# Changes to a nanobody against a DUF86 protein

A leucine on one of the target's helices marked the spot where all three CDR loops of the starting nanobody met. The target was a DUF86 domain-containing protein from a Flavobacteriales bacterium. All structures and binding effects described here are model predictions, and experiments might show something different.

Target: MSEVRSDRVLIEHILEAIDQVLHYTKGMDLRAFLDNRLVQDGVIRNFMVMGEATKRISSEVRSAYPNVEWKKIAGMRDKLVHDYLGIDKHAVWLTVERVLPDARKRLEEIKDQLD

Starting nanobody: QVQLQESGGGLVQAGGSLRLSCAASGSIPDIAFMGWYRQAPGKEREFVAAIILGKTIDYADSVKGRFTISRDNAKNTVYLQMNSLKPEDTAVYYCAVIVIDPIYKWYWGQGTQVTVSS

A model of the two together, with the target as the first chain:
């Protein structure tokens, strides 16, 4: 266990993972994403990073910001790994397209408030 | 809170056509994906066709050119026109919807059987 990591550092880790996903998918449409296994793998890896870091966020922060779906973010890896096996790549892309930009914005605000 | 009702399945000869429909009802805040999956006996459920974000249409390679997906915006209903049916199209066809609020959630219909005889 990383005893020295603060909630702020964990949120920075999550934000870095989101930024990598947004970088990998920059300028892609759905067809380009569906045809690019390397990008898909990179996105799923970063979702695993996000899930693991989110599991370590304190109950104090989770309670202070209940509008964030902490449990769903923490479990995202398991949910999306099934989808990655060719069943639900559309859910992965929709998460990148419709979920991550808002999540990034909310986490940036929380990080600033923990300063 | 989203209910999906499929219809239009049945038995048809190879080379024939069927039209499936799926109507969504209930509390539907934002549908990001509406389409069809299918599952043949002993096989994994596979993607068939969808309308994504109200505009983008995607098809599985195995049905491209034979199947056409369309939507009636007024009725929250999606249709799958299946032409030139083959025995390998035999499966249970499931309507599938992704709603985002604030994180995605899948909703599935009960399935409708399509059987294509040789």
């Amino acid at each position: 266990m990383s005893e020295v990591r603060s909630d702020r550092v964990l949120i920075e880790h999550i934000l870095e993972a989101i930024d990598q996903v947004l970088h990998y998918t920059k300028g892609m449409d759905l067809r380009a994403f569906l045809d690019n296994r390397l990008v898909q793998d990179g996105v799923i890896r970063n979702f695993m990073v996000m899930g693991e870091a989110t599991k370590r966020i304190s109950s104090e922060v989770r309670s202070a910001y209940p509008n964030v779906e902490w449990k769903k973010i923490a479990g995202m890896r398991d949910k999306l790994v099934h989808d990655y096996l060719g069943i639900d790549k559309h859910a992965v892309w929709l998460t990148v397209e419709r979920v991550l930009p808002d999540a990034r914005k909310r986490l940036e605000e929380i990080k600033d408030q923990l300063d | 809170q989203v209910q999906l009702q499929e219809s239009g399945g049945g038995l048809v000869q190879a080379g024939g056509s069927l039209r499936l429909s799926c109507a969504a009802s209930g509390s539907i805040p934002d549908i990001a994906f509406m389409g069809w999956y299918r599952q043949a006996p002993g096989k994994e459920r596979e993607f068939v066709a969808a309308i994504i974000l109200g505009k983008t249409i995607d098809y599985a390679d195995s049905v491209k050119g034979r199947f056409t997906i369309s939507r009636d915006n007024a009725k929250n209903t999606v249709y799958l026109q299946m032409n030139s049916l083959k025995p390998e199209d035999t499966a249970v066809y499931y309507c599938a919807v992704i709603v985002i609020d604030p994180i995605y959630k899948w909703y599935w219909g009960q399935g409708t059987q399509v059987t294509v005889s040789s």

Numbering runs sequentially along each chain, without an antibody scheme. That central leucine was the target's L94. Every change was made in the nanobody, and each mutant was compared with the parent sequence, meaning the best design up to that point.

## P102L

P102 in CDR3 rested against the target's E69. The leucine mutant came out far behind in the prediction. It had no reliable docked structure, possibly because the loop depended on proline's rigid backbone for its shape.

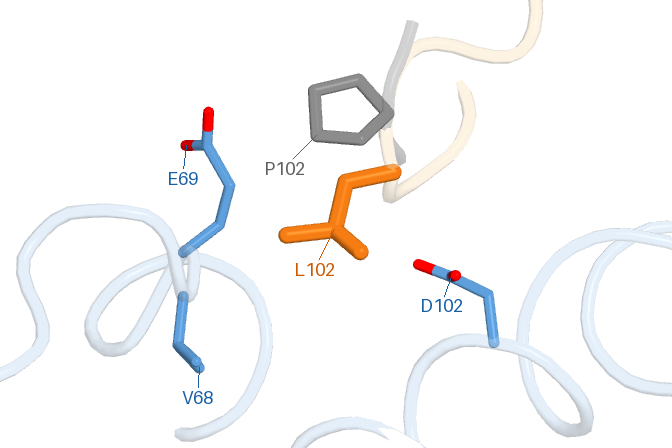
P102L near target V68, E69 and D102, with the old side chain gray, the new one orange and target residues blue. Here and below, any dashes link polar atoms that lie close in one sampled model; the text goes by what most predictions agree on, which may be fewer bonds.

## I103W

The next CDR3 residue, I103, touched only the target's K72. Tryptophan made a much better predicted binder and was carried forward. Its rings reached target E69, K72, I73, M76 and V99, probably burying nonpolar surface that isoleucine had left uncovered. Framework residue Y37 lost contact with the target's I87.

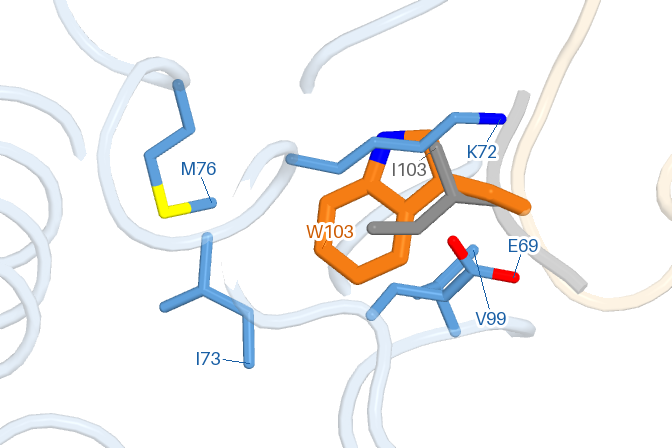
I103W with target E69, K72, I73, M76 and V99.

## I52V and W103I

I52 in CDR2 lay against target L30, H90 and L94, while W103 covered the patch around M76. With both made smaller, the mutant was expected to be a far weaker binder. V52 reached only L30, and I103 only K72. Reversing the previous gain could have explained the drop, so the cost of valine remained unknown.

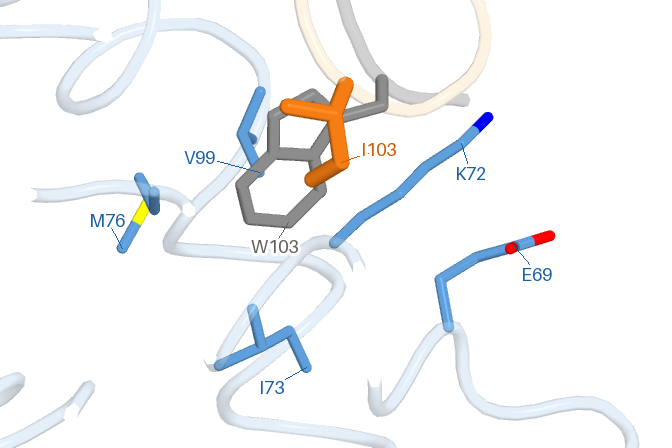
W103I with target E69, K72, I73, M76 and V99.

## T56G and I100T

T56 in CDR2 touched the target's L30, and I100 in CDR3 met its R98 and V99. Together the changes were expected to reduce affinity sharply. The complex could not be modelled with confidence. Glycine may have loosened CDR2, or threonine weakened a nonpolar contact, but the effects could not be separated.

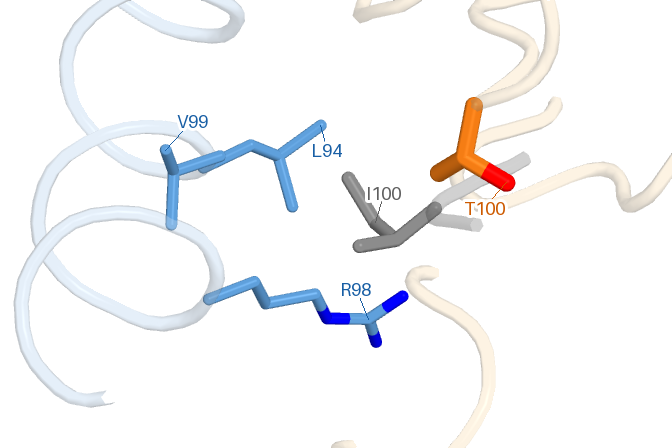
I100T with target L94, R98 and V99.

## Y104Q

In the parent sequence, Y104 of CDR3 leaned on target L80 and A91. Glutamine gave a much poorer predicted binder. It still touched A91 and formed hydrogen bonds to that residue's backbone and to target T95, but left L80. Those bonds apparently did not repay placing a polar amide among largely nonpolar neighbours.

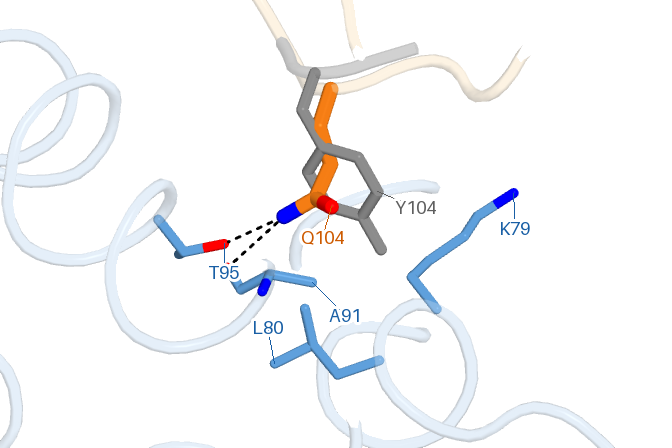
Y104Q with target K79, L80, A91 and T95.

## W103D

This change put a small acid in place of the rings that spanned the target from E69 to V99. The prediction placed the mutant far behind, and no dependable binding mode emerged. A negative charge was probably ill suited to target I73, M76 and V99, especially with the acidic E69 nearby.

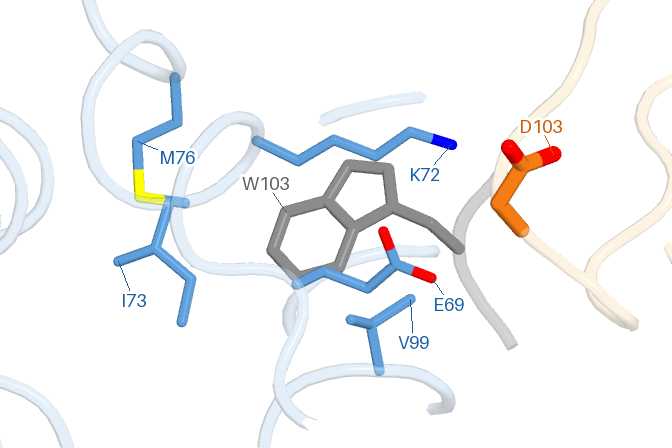
W103D laid onto the parent's pose, with target E69, K72, I73, M76 and V99.

## Y104V and W106R

Y104 contacted target L80 and A91, and W106, also in CDR3, lay against the target's D88 and hydrogen-bonded to it. The double mutant was expected to be a stronger binder and became the parent sequence. V104 touched L94 instead, and R106 formed a salt bridge with D88, while I100 lost the target's V99. Both the aliphatic contact and the charge pair were plausible gains, though this mutant could not distinguish them.

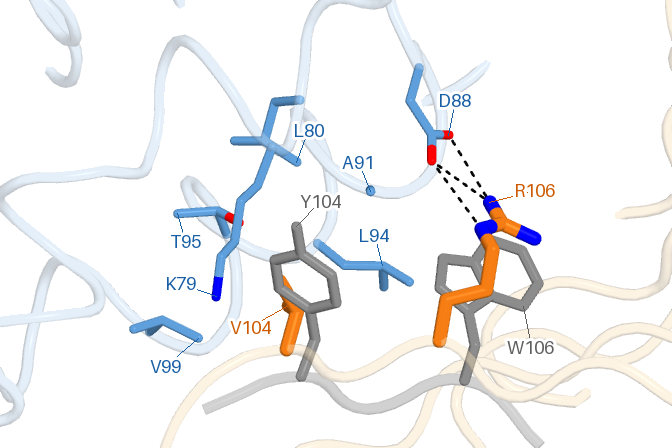
Y104V and W106R with target K79, L80, D88, A91, L94, T95 and V99.

## F33L and D58S

F33 in CDR1 sat against the target's H90. D58 in CDR2 hydrogen-bonded to the same histidine, touched L34 and made a salt bridge with R31. Predicted binding was about unchanged, and the parent sequence stayed. L33 kept the H90 contact, whereas S58 only grazed L34 and H90, and T56 slipped off the target's L30. The R31 salt bridge seemed dispensable in this combination.

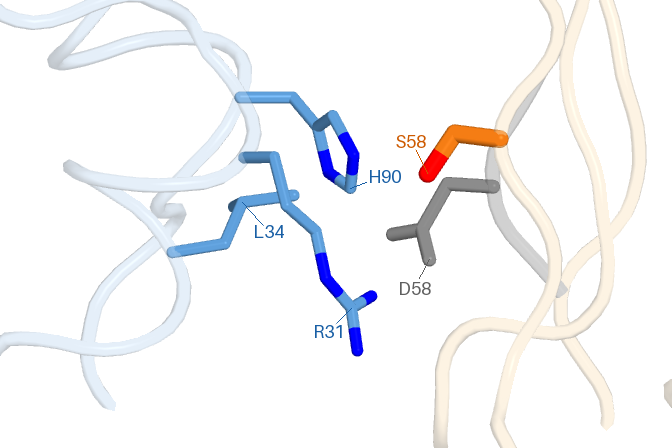
D58S with target R31, L34 and H90.

## R106T

R106 was paired with the target's D88. Threonine there was expected to reduce affinity. It made no lasting contact with the target, and D58 also lost target L34. The short side chain presumably could not reach D88.

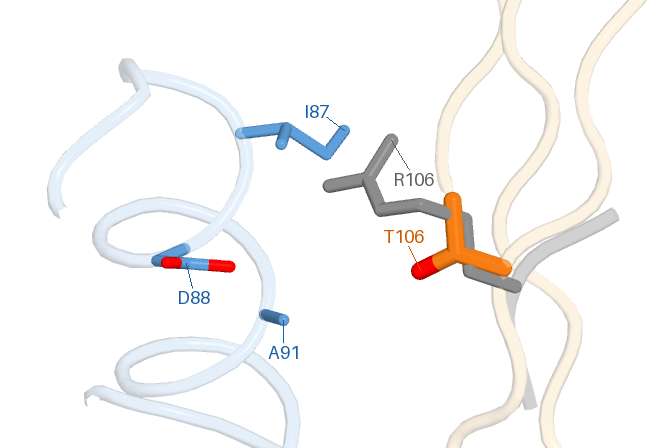
R106T with target I87, D88 and A91.

## I98T and R106A

I98 in CDR3 covered target A91 and L94, beside the bridge from R106 to D88. Replacing both yielded a far poorer predicted binder, whose placement on the target was uncertain. Losing the bridge likely hurt, as with R106T, and a polar threonine over L94 may have added to the damage.

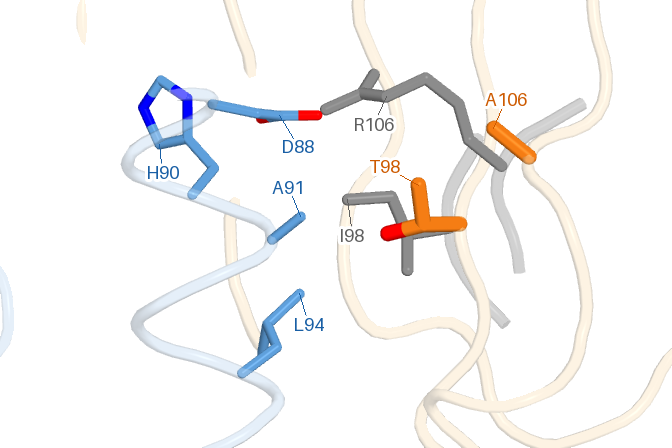
I98T and R106A laid onto the parent's pose, with target D88, H90, A91 and L94.

## A32P and R106Y

A32 in CDR1 touched the target's L94, and R106 held its D88. This mutant came out level in the prediction and was not adopted. P32 kept the L94 contact, Y106 lay against D88 and hydrogen-bonded to it, and I100 regained target V99. A long, neutral hydrogen-bond donor could apparently stand in for arginine, at least alongside P32.

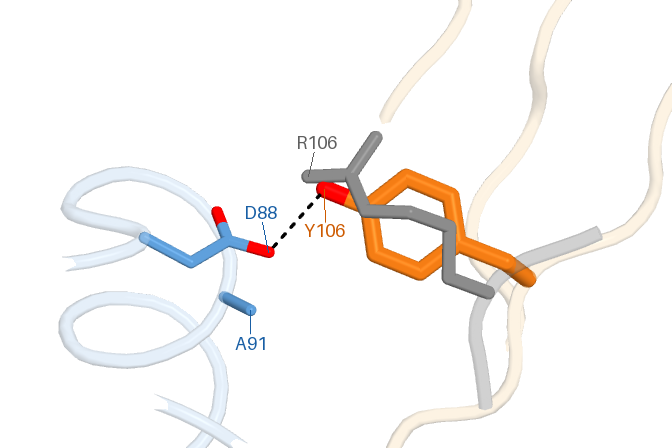
R106Y with target D88 and A91.

## T56H and W103Q

T56 met the target's L30, and W103 occupied the patch around its M76. The pair of changes came out behind in the prediction. H56 added target W93 to L30, I52 and L53 also reached W93, and I98 gained H90. Q103, however, touched only K72, and that lost coverage may have outweighed the additions.

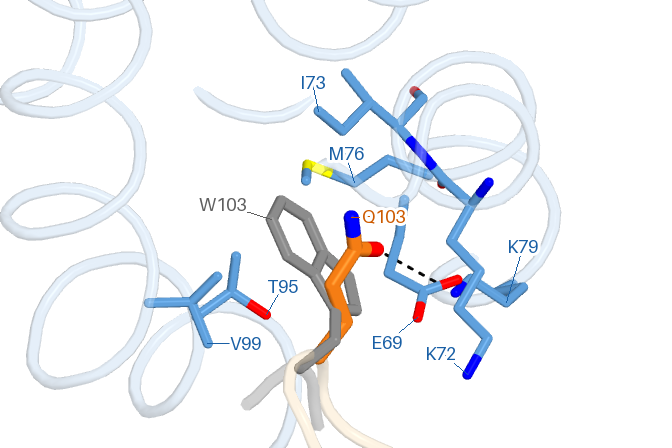
W103Q with target E69, K72, I73, M76, K79, T95 and V99.

## T56I and K105E

T56 again started against the target's L30, while K105 in CDR3 had no stable partner. The changes were expected to enhance affinity, and both entered the parent sequence. E105 formed salt bridges with target K72 and K79, whereas I56 only brushed L30 and W93. Elsewhere, L53 gained target W93, W103 reached A103 and framework W108 hydrogen-bonded to Y84, though D58 lost L34. Turning a positive charge negative beside the target's lysines was the likelier cause, but it was not tested alone.

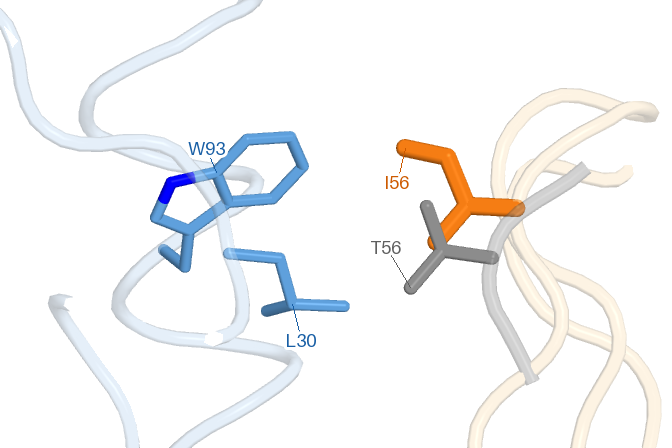
T56I with target L30 and W93.

## L53M and D58F

L53 in CDR2 lay across target W93, L94 and R98, and D58 made polar bonds to R31 and H90. The mutant was expected to be a weaker binder. M53 kept leucine's partners, while F58 traded the polar bonds for contact with target L30, R31 and L34. Since serine had seemed acceptable at 58, the ring's bulk was a more plausible problem than the missing charge, though methionine could also have contributed.

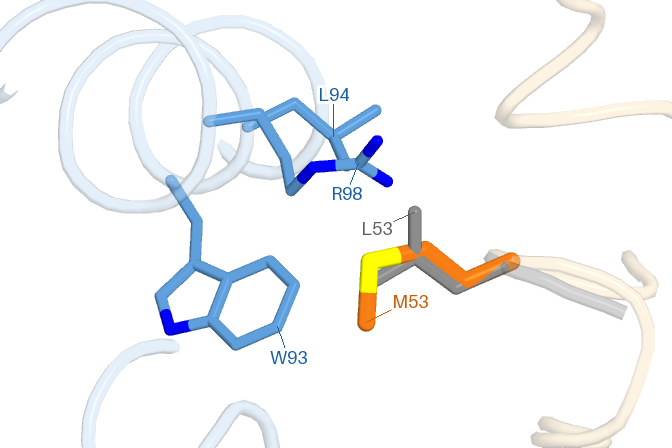
L53M with target W93, L94 and R98.

## L53F and I100T

L53 touched target W93, L94 and R98, and I100 touched R98. Expected affinity hardly moved, so the parent sequence was retained. F53 kept the same neighbours and T100 met R98 and V99, while I52 lost target H90 and V104 lost L94. Threonine was thus tolerable here, which cast some suspicion on glycine in the earlier T56G and I100T mutant.

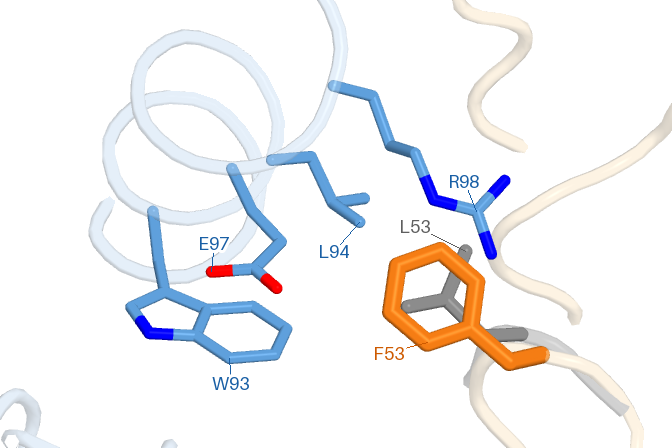
L53F with target W93, L94, E97 and R98.

## V104I

V104 rested on the target's L94. Isoleucine made neither a better nor a poorer predicted binder, and valine stayed. I104 added target A91 and I100 regained V99, but W103 lost A103. Either branched aliphatic side chain seemed to fit.

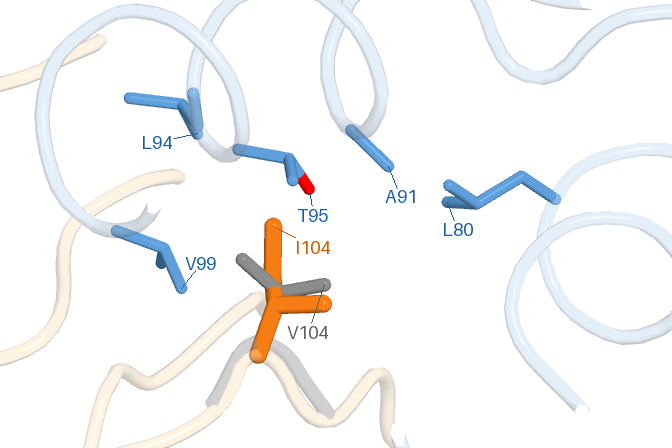
V104I with target L80, A91, L94, T95 and V99.

## V104Y

Here the starting tyrosine replaced the valine that sat on target L94. The mutant fell behind in the prediction. Y104 lay against target K79 and L80 instead, and although I100 regained V99, I52 lost H90 and W103 lost A103. This single change suggested that a compact side chain on L94 suited the site better, and that Y104V had contributed to the earlier gain.

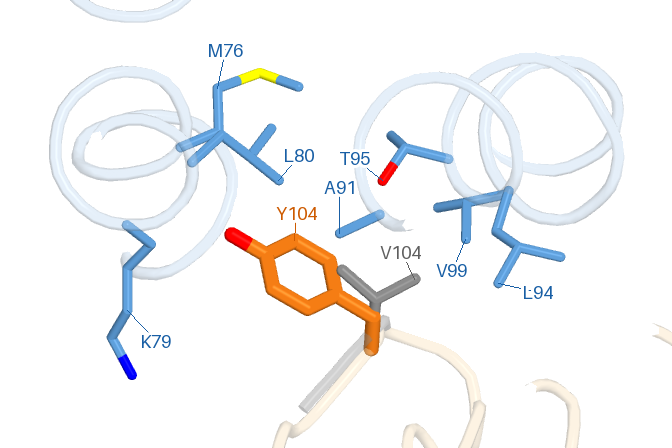
V104Y with target M76, K79, L80, A91, L94, T95 and V99.

## D58N and W103T

D58 bonded to target R31 and H90, and W103 reached E69, K72, I73, M76, V99 and A103. The mutant was predicted to bind about as well as the parent sequence, which was kept. N58 retained the H90 hydrogen bond, and T103 touched only K72. Nanobody D101 and P102 gained K72, W108 gained target L85, and I52 lost L30. These shifts did not clearly explain why losing tryptophan was tolerated this time.

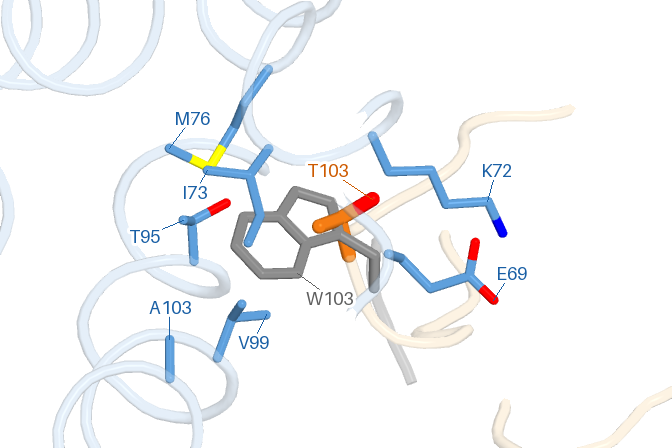
W103T with target E69, K72, I73, M76, T95, V99 and A103.

## The final design

The best design overall carried T56I, I103W, Y104V, K105E and W106R. It was a far better predicted binder than the starting nanobody, and its interface was modelled with confidence.

Final nanobody: QVQLQESGGGLVQAGGSLRLSCAASGSIPDIAFMGWYRQAPGKEREFVAAIILGKIIDYADSVKGRFTISRDNAKNTVYLQMNSLKPEDTAVYYCAVIVIDPWVERYWGQGTQVTVSS

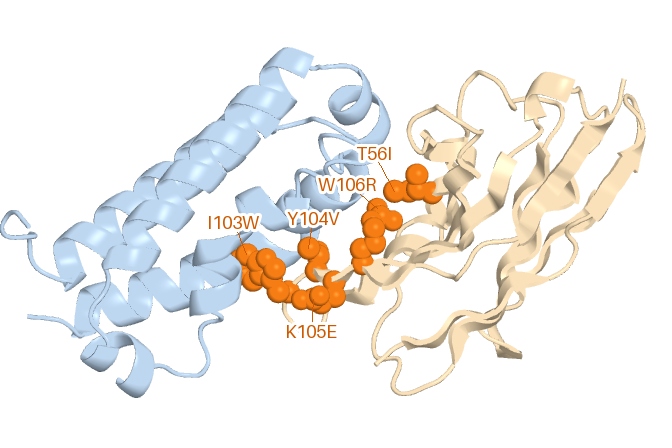
The whole final complex, with the target pale blue, the nanobody pale orange and side chains that differ from the start as orange spheres.

## What the predictions favored

The interface centred on the target's H90 and L94, covered by nanobody A32, F33, I52, L53, I98 and V104. The predictions favored nonpolar side chains here, with some latitude at 32, 33 and 53. At 104, valine or isoleucine was preferable to tyrosine, and glutamine was one to avoid.

The patch around target I73, M76 and V99 favored tryptophan at 103, the only change to give a large predicted gain by itself. Isoleucine and aspartate did much worse, although threonine was tolerated in a late combination. Proline at 102 was worth keeping over leucine.

Around this core, the predictions favored glutamate at 105, facing target K72 and K79, and a long hydrogen-bond donor such as arginine at 106, facing D88. Short residues at 106 fared poorly. Position 58 accepted small polar side chains with or without a charge. Phenylalanine at 58, glycine at 56 and threonine at 98 called for caution, though each appeared only alongside another change.